# Side-chain swaps in a minibinder against rhombosortase

The target is rhombosortase from Gammaproteobacteria.

Target sequence: MSLTVKKAGETLALLPAAMRPWLGLALLMTVLQLIPDAQSGLRFDRALIEAGQVWRLFTANFIHLGWGHLALNVAGLLVLGWLFAEDFPLGAWGWILVLSSLASSMGIWFWAPDVDRCVGLSGALHGLFAAGCLAWVRAGPDVGIGVGLLLAGAGKLIYEQTAGSMPFSAGIVGGPVVTDAHLWGAVGGLLAVALLRLWRRLRARL

Starting binder sequence: NEEEEEEGLSPEEREIVRLLDAINAFIRAYNPLHRASRRRYDDADDDDELSEEDAAEDAAVDVMDLQIGSLAMAVMQ

Predicted starting complex, target first:
């Protein structure tokens, strides 16, 4: 067994069991990247969505421009899982992921009309990030850090809306970064948590 | 041994091994501090005061959480 495989196995053993679904998503997206024509059939494509191919509003979030783009978002996904996986049950994370993904794509559809094509999980990742920070703001020893990270995330989004994406990321990503997806993904994550908390309060009354 | 195995690797493979070593070292430092901090919170009364050692551990976890969160923001593209 190679030294690289041995070290990677050590990393996997150190991760909490709650991270397994996050690793599963990373694997799924890697498999999708290996499938010929997956990008063309699944990406956000404004003309094809107008023609009725509405699955692209969701599926675009799970495919990537290239291996560099995938690697960055897998790294982000796994870092978020390591940090936050235990802060919500799996079903809640699924709800947050779905709503963040849809909010990211719907935001592009309605408020970024110049974007004809888009792929990638980073919009939804901003939603997962916001949700995790919001969990820490509500309860736990990490309230101050949760607020600080939320403010830092807001600062990133404001920067992106005024100055655009950083130039060096375009080389790794292999194309332009759609920063409006980040904003709307974050909004989707905040909304997903708010609705989940409201639902819990309503069920507790019943 | 690991030094002999590392010497047989390509430069690219050596960088990957060094990265994994750094990641594993960080996780090994983080996990017990994080779990202790969470347990102190779960067990605490609102009137309980932290010892200086426990407060220092909580501050170290805070710094690590900031580093991890900042990394996530930087790579999400």

All structures and binding outcomes described here are computed predictions, not measurements.

## 1. I16M + L66F + Q77E

I16M + L66F + Q77E leaves predicted binding essentially unchanged, so the starting design remains the baseline. Binder Glu77, at the C-terminus, keeps glutamine's backbone hydrogen bonds to target His69, Asn73 and Ser122 and reaches Val177, but brings its charge near Glu160. Binder Phe66 covers target Ile145 and Leu149 as leucine does, and Met16 stays peripheral.

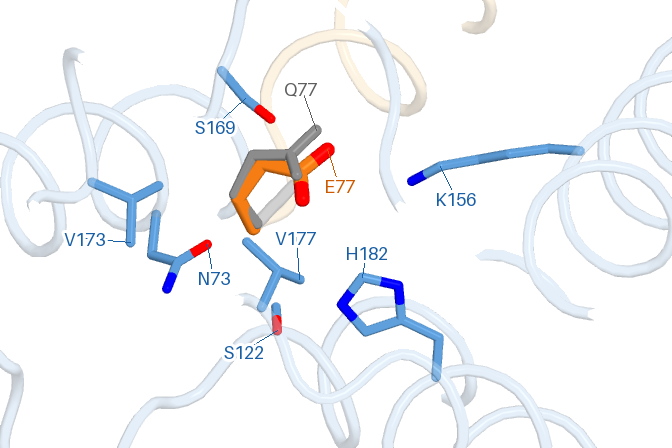
Q77E near target Asn73, Ser122 and Ser169, with the old side chain gray, the new one orange and target residues blue. The close-ups each come from a single predicted structure, whose polar contacts are dashed; only those that persist from model to model count as bonds in the text.

## 2. S37R + A74L

S37R + A74L is predicted to improve binding and becomes the baseline. In binder helix 2, Ser37 only grazes target Pro141, whereas arginine lies against it and forms a salt bridge with Asp142. In helix 3, Leu74 reaches target Phe168, which alanine does not. Either the charge pair or the hydrophobic contact could explain the gain.

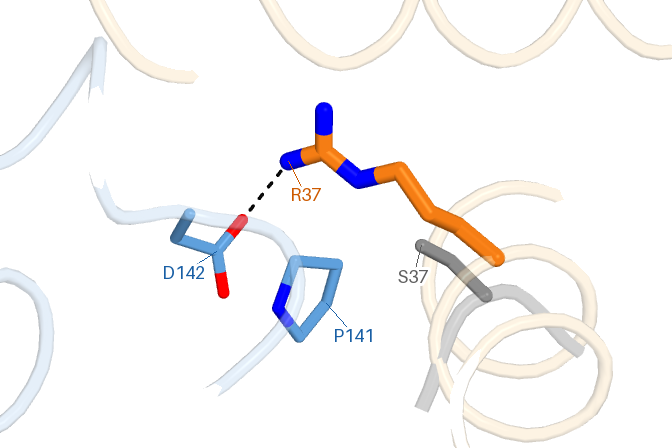
S37R beside target Pro141 and Asp142.

## 3. R37W + M76L

Predicted affinity decreases sharply with R37W + M76L, and the baseline stands. Binder Trp37 touches target Asp142 but cannot form arginine's salt bridge. In the terminal loop, Leu76 retains target Leu125 and Phe129 but loses His126, perhaps because it lacks methionine's reach and flexibility.

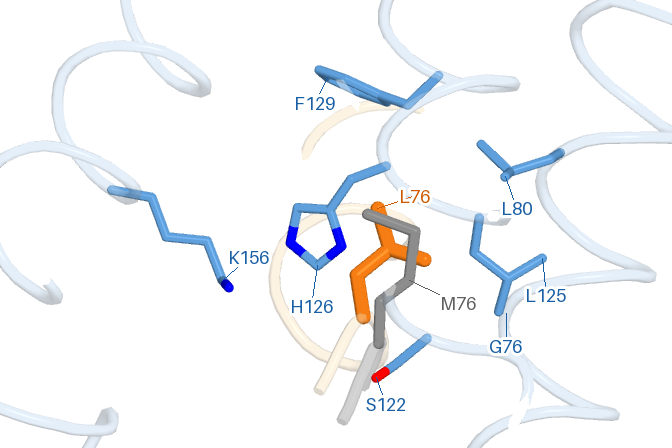
M76L among target Leu125, His126 and Phe129.

## 4. R38Y + Y41L

R38Y + Y41L is predicted to weaken binding and is dropped. Binder Arg38 forms salt bridges with target Asp87 and Asp142, which tyrosine exchanges for a hydrogen bond to Asp87 and contact with Pro141. Binder Leu41 keeps target Pro141 but loses tyrosine's packing and hydrogen bond at Gly140. Both the charge and the ring may matter here.

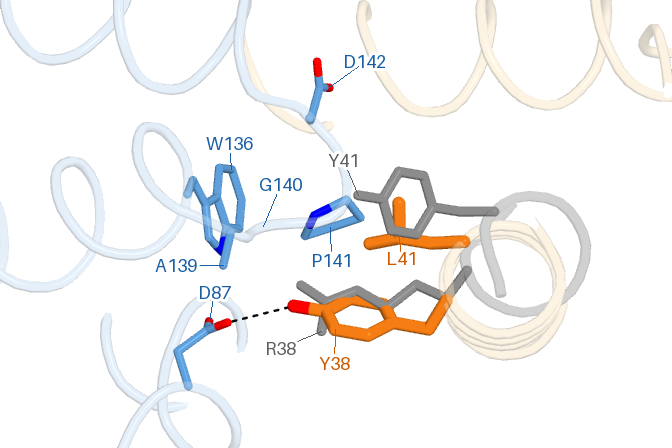
R38Y + Y41L near target Asp87, Gly140, Pro141 and Asp142.

## 5. V17T + L74V

V17T + L74V is predicted to be harmless but offers no gain, so it is not kept. Binder Thr17 stays against target Leu3 and trades valine's contact with Lys7 for a hydrogen bond to Thr4. Binder Val74 still reaches target Phe168, suggesting that a smaller hydrophobic group suffices.

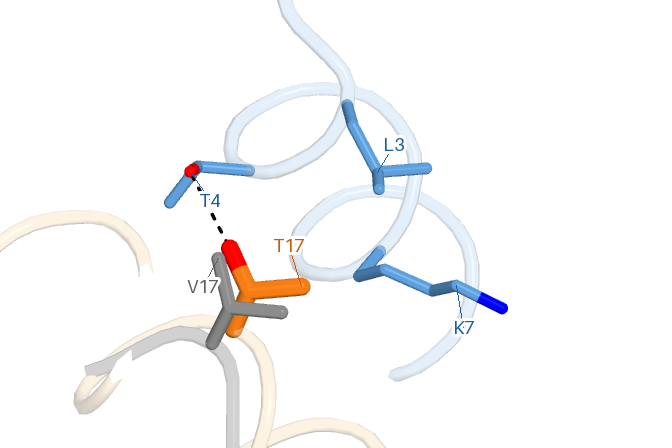
V17T beside target Leu3, Thr4 and Lys7.

## 6. E2R + L20V

Predicted affinity holds steady with E2R + L20V, as does the baseline. Reversing the charge at binder position 2 removes a salt bridge to target Lys7, but binder Glu5 takes it over, possibly compensating. The shorter binder Val20 keeps target Lys7 and lets go of Ala8.

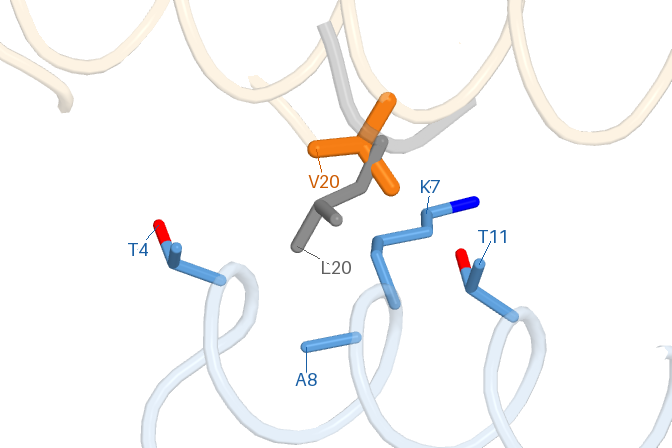
L20V facing target Lys7 and Ala8.

## 7. Y30W + D65W

Y30W + D65W is predicted to impair binding and is set aside. Binder Trp30 meets target Trp82 as tyrosine does. Replacing binder Asp65 removes a negative charge near target Asp142 and extends its contacts from Trp136 to Trp82, Leu83 and Ile145. However, binder Ile27 loses target Trp82, and binder Arg38 loses Asp87, so the added bulk may displace useful neighbors.

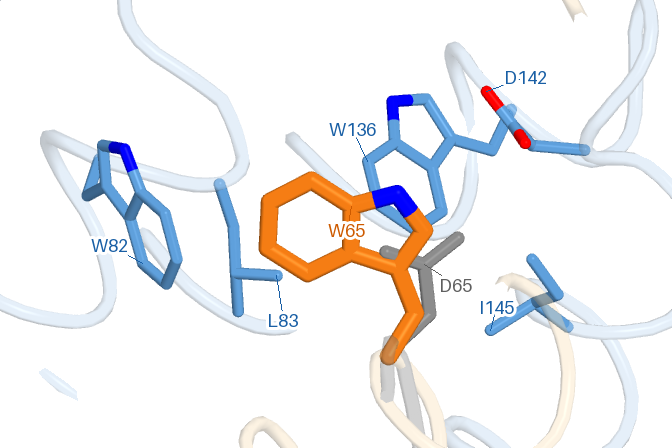
D65W among target Trp82, Leu83, Trp136 and Ile145.

## 8. L20T + Y30W

With L20T + Y30W, predicted affinity decreases, and neither swap is kept. Binder Thr20 loses target Ala8, although valine does so without penalty in candidate 6. This time binder Trp30 loses target Trp82, as does binder Ile68. Y30W is shared with candidate 7, making it a suspect, but threonine's polarity could also contribute.

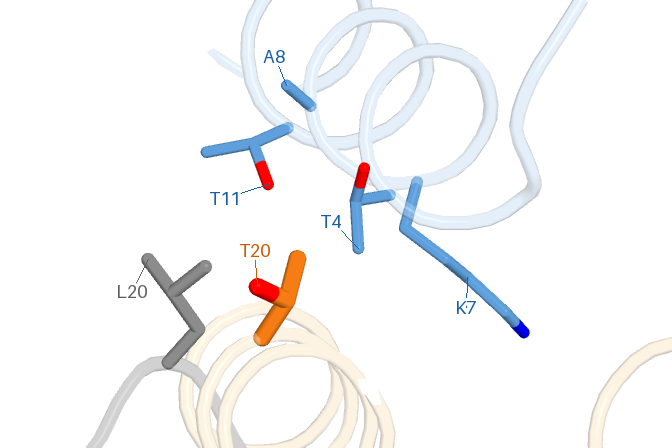
L20T facing target Lys7 and Ala8.

## 9. A72M + M76Y

A72M + M76Y is predicted to weaken binding greatly, leaving the baseline in place. Binder Met72 adds target Phe129 to alanine's contacts with Val79 and Leu80. Binder Tyr76 gains target Gly76 and Leu80 but loses the backbone hydrogen bond to Lys156. Farther away, binder Asn24 releases target Lys7 and Thr11, suggesting that crowding shifts the whole binder.

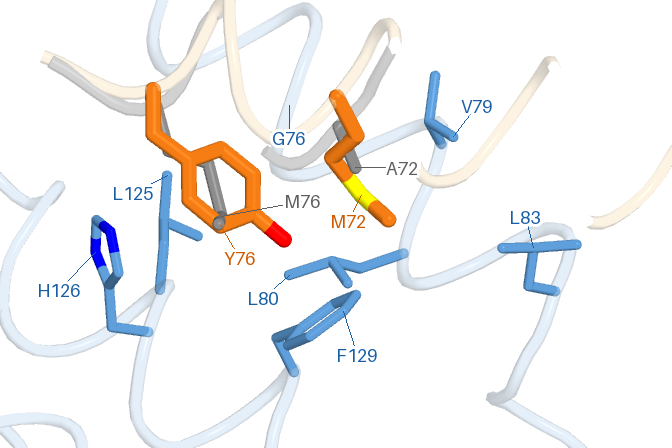
A72M + M76Y among target Val79, Leu80, His126 and Phe129.

## 10. E2D + N24G + V75L

E2D + N24G + V75L makes little difference to predicted binding and is not adopted. Binder Gly24 gives up asparagine's hydrogen bonds to target Lys7 and Thr11, while Asp2 pairs with target Lys6 as well as Lys7. Binder Leu75 keeps target Ala75 and moves from Leu72 to Gly76. Gains and losses may cancel.

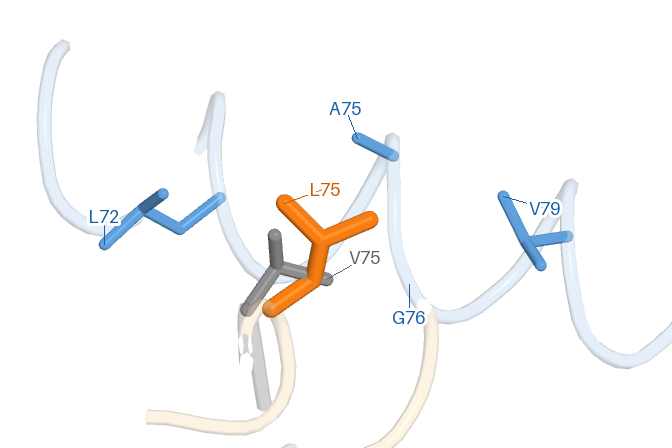
V75L near target Leu72, Ala75 and Gly76.

## 11. E5D + I23M + N24E

E5D + I23M + N24E is predicted to be harmful, and the baseline stays. Binder Met23 settles against target Thr11, but Asp5 loses Leu3, and Glu24 retains only Leu14. Salt bridges from binder Glu2 to target Lys7 and from binder Arg28 to target Glu10 also vanish. Since Gly24 is tolerated in candidate 10, asparagine's missing hydrogen bonds probably do not explain the decline alone.

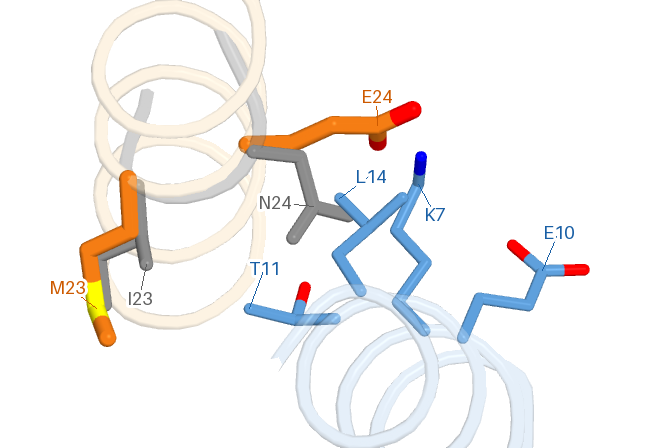
I23M + N24E near target Lys7, Glu10, Thr11 and Leu14.

## 12. E5F + D21Y + Q77L

E5F + D21Y + Q77L is predicted to impair binding severely and is discarded. The binder cannot be placed reliably, so there are no new contacts to interpret. In the baseline, binder Glu5 touches target Leu3, Asp21 pairs with Lys7, and the Gln77 side chain hydrogen-bonds to Ser169. Losing these polar groups may be costly, but no single swap can be blamed.

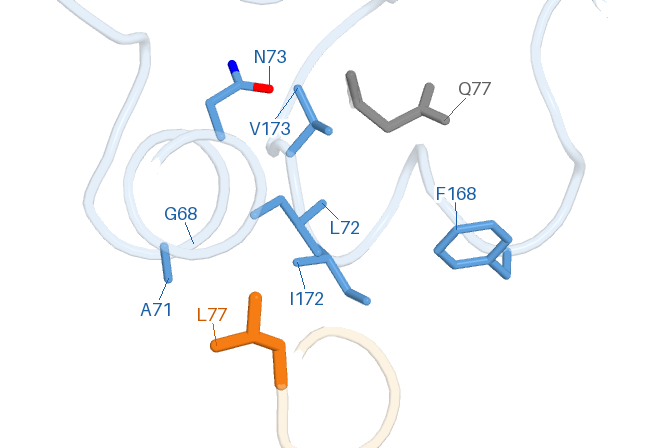
Q77L, with the variant laid onto the earlier design's pose, near target Leu72, Asn73 and Val173.

## 13. D62W + A72Y

D62W + A72Y brings a large decrease in predicted affinity and is not retained. Binder Trp62 touches target Ile145 just as aspartate does. Binder Tyr72 extends to target Gly76, Phe129 and the Leu125 backbone, while distant polar contacts with Lys7, Glu10 and Gly140 disappear. As in candidate 9, a large residue at position 72 may keep the helix from seating properly.

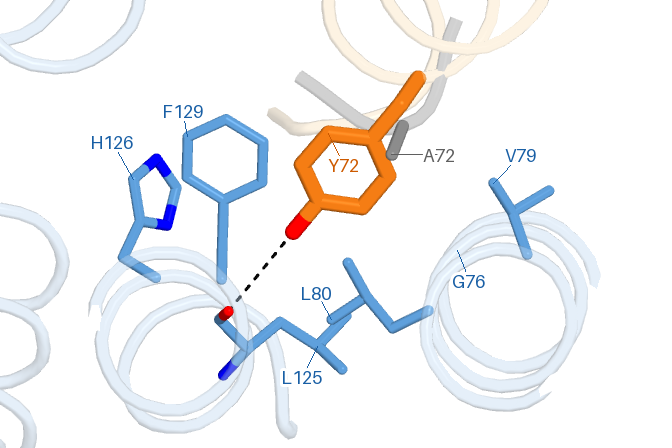
A72Y among target Gly76, Val79, Leu80, Leu125 and Phe129.

## 14. H34K + V75L

H34K + V75L is predicted to strengthen binding and forms the new baseline. Binder His34 has no lasting partner, whereas lysine forms a salt bridge with target Asp142, adding positive charge along helix 2. Binder Leu75 again lies against target Ala75 and Gly76. The lysine is a plausible source of the gain, though candidate 10's other swaps could have masked a benefit from leucine.

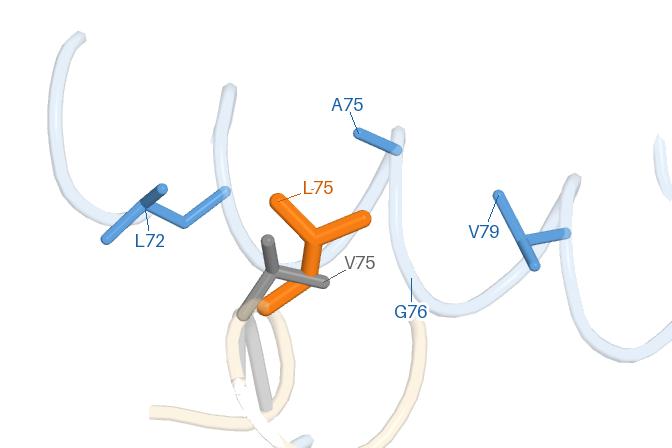
V75L near target Leu72, Ala75 and Gly76.

## 15. G8K + Y41W

G8K + Y41W is predicted to be neutral, and the baseline is unchanged. Binder position 8 stays clear of the target with either residue. Binder Trp41 covers target Gly140 and Pro141 as tyrosine does, so this loop seems to accept either ring.

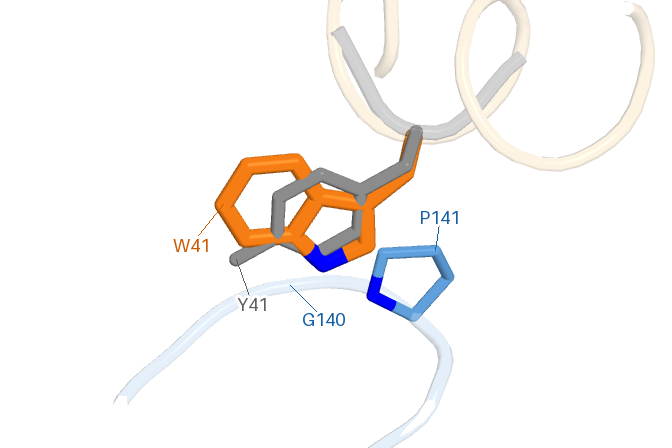
Y41W against target Gly140 and Pro141.

## 16. E2Q + E13D + Q77Y

Predicted binding stays level with E2Q + E13D + Q77Y, which is not carried forward. Binder Gln2 replaces the salt bridge to target Lys7 with a hydrogen bond, and Asp13 remains marginal. Binder Tyr77 loses the hydrogen bond to target Ser169 but adds contacts with Met166, Val173 and Val177. Its backbone hydrogen bonds persist, which may explain why such different side chains fit.

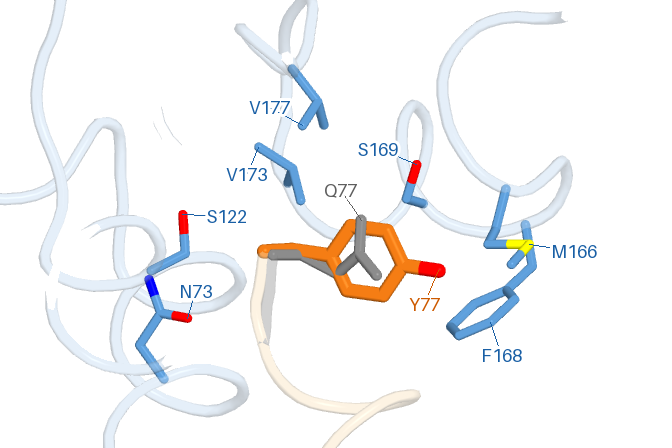
Q77Y among target Met166, Ser169, Val173 and Val177.

## 17. E6D + D65E

E6D + D65E is predicted to be harmless, without displacing the baseline. Binder position 6 only brushes target Leu3 in either form. Binder Glu65 keeps target Trp136, loses Ile145 and leaves the negative charge near Asp142 unresolved.

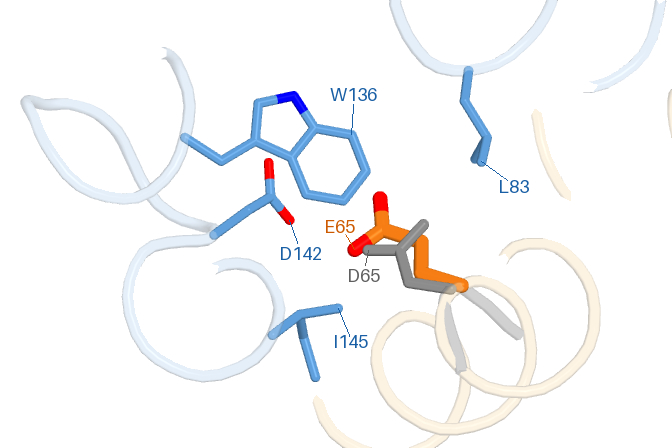
D65E near target Trp136, Asp142 and Ile145.

## 18. F26R + Y41W + E57N

Predicted affinity increases with F26R + Y41W + E57N, and these swaps are kept. Binder Arg26 largely gives up phenylalanine's contact with target Trp82, while neighboring Ile27 gains Leu15. Binder Trp41 repeats the contacts seen in candidate 15, and position 57 remains off the interface. The contacts do not clearly explain the improvement.

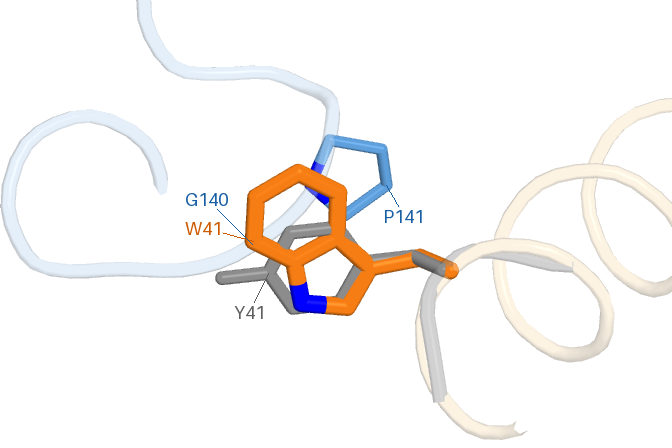
Y41W against target Gly140 and Pro141.

## What the predictions favor

Candidate 18 is the best design overall, carrying F26R + H34K + S37R + Y41W + E57N + A74L + V75L. It has a confidently modelled interface and is predicted to bind far better than the starting design.

Final binder sequence: NEEEEEEGLSPEEREIVRLLDAINARIRAYNPLKRARRRRWDDADDDDELSEEDAANDAAVDVMDLQIGSLAMLLMQ

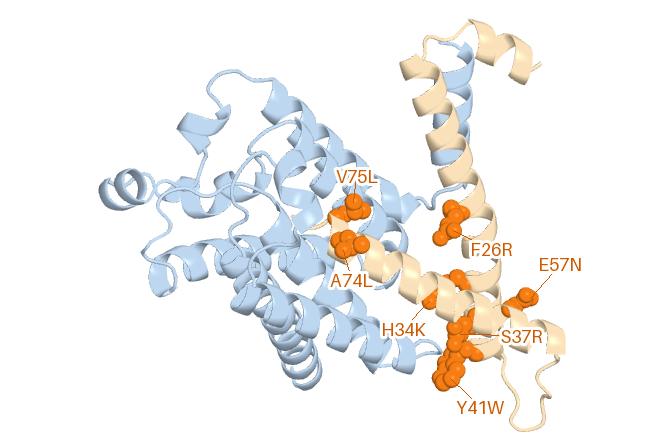
The final complex, with the target pale blue, the binder pale orange and side chains that differ from the start as orange spheres.

Along helix 2, the predictions favor positive side chains at binder positions 34, 37 and 38, facing target Asp142 and Asp87, and an aromatic ring at 41 over Gly140 and Pro141. Binder Ile27, Tyr30 and Ile68 cover target Trp82. Binder Asp21, Asn24 and Arg28 supply polar partners for target Lys7, Thr11 and Glu10, although this region tolerates some changes.

At the C-terminal end, the favored pattern is a small Ala72 against target Val79 and Leu80, aliphatic residues at binder positions 74 and 75, and Met76 against target Leu125, His126 and Phe129. Binder position 77 appears to anchor through its backbone, accepting glutamine, glutamate or tyrosine.

Because swaps are made together, the cautions are inferences. The predictions argue against enlarging binder Ala72, replacing Met76, removing the charges at 37 and 38, or placing tryptophan at 30 or 65. Extra contacts from a bulky side chain often come at the expense of others elsewhere.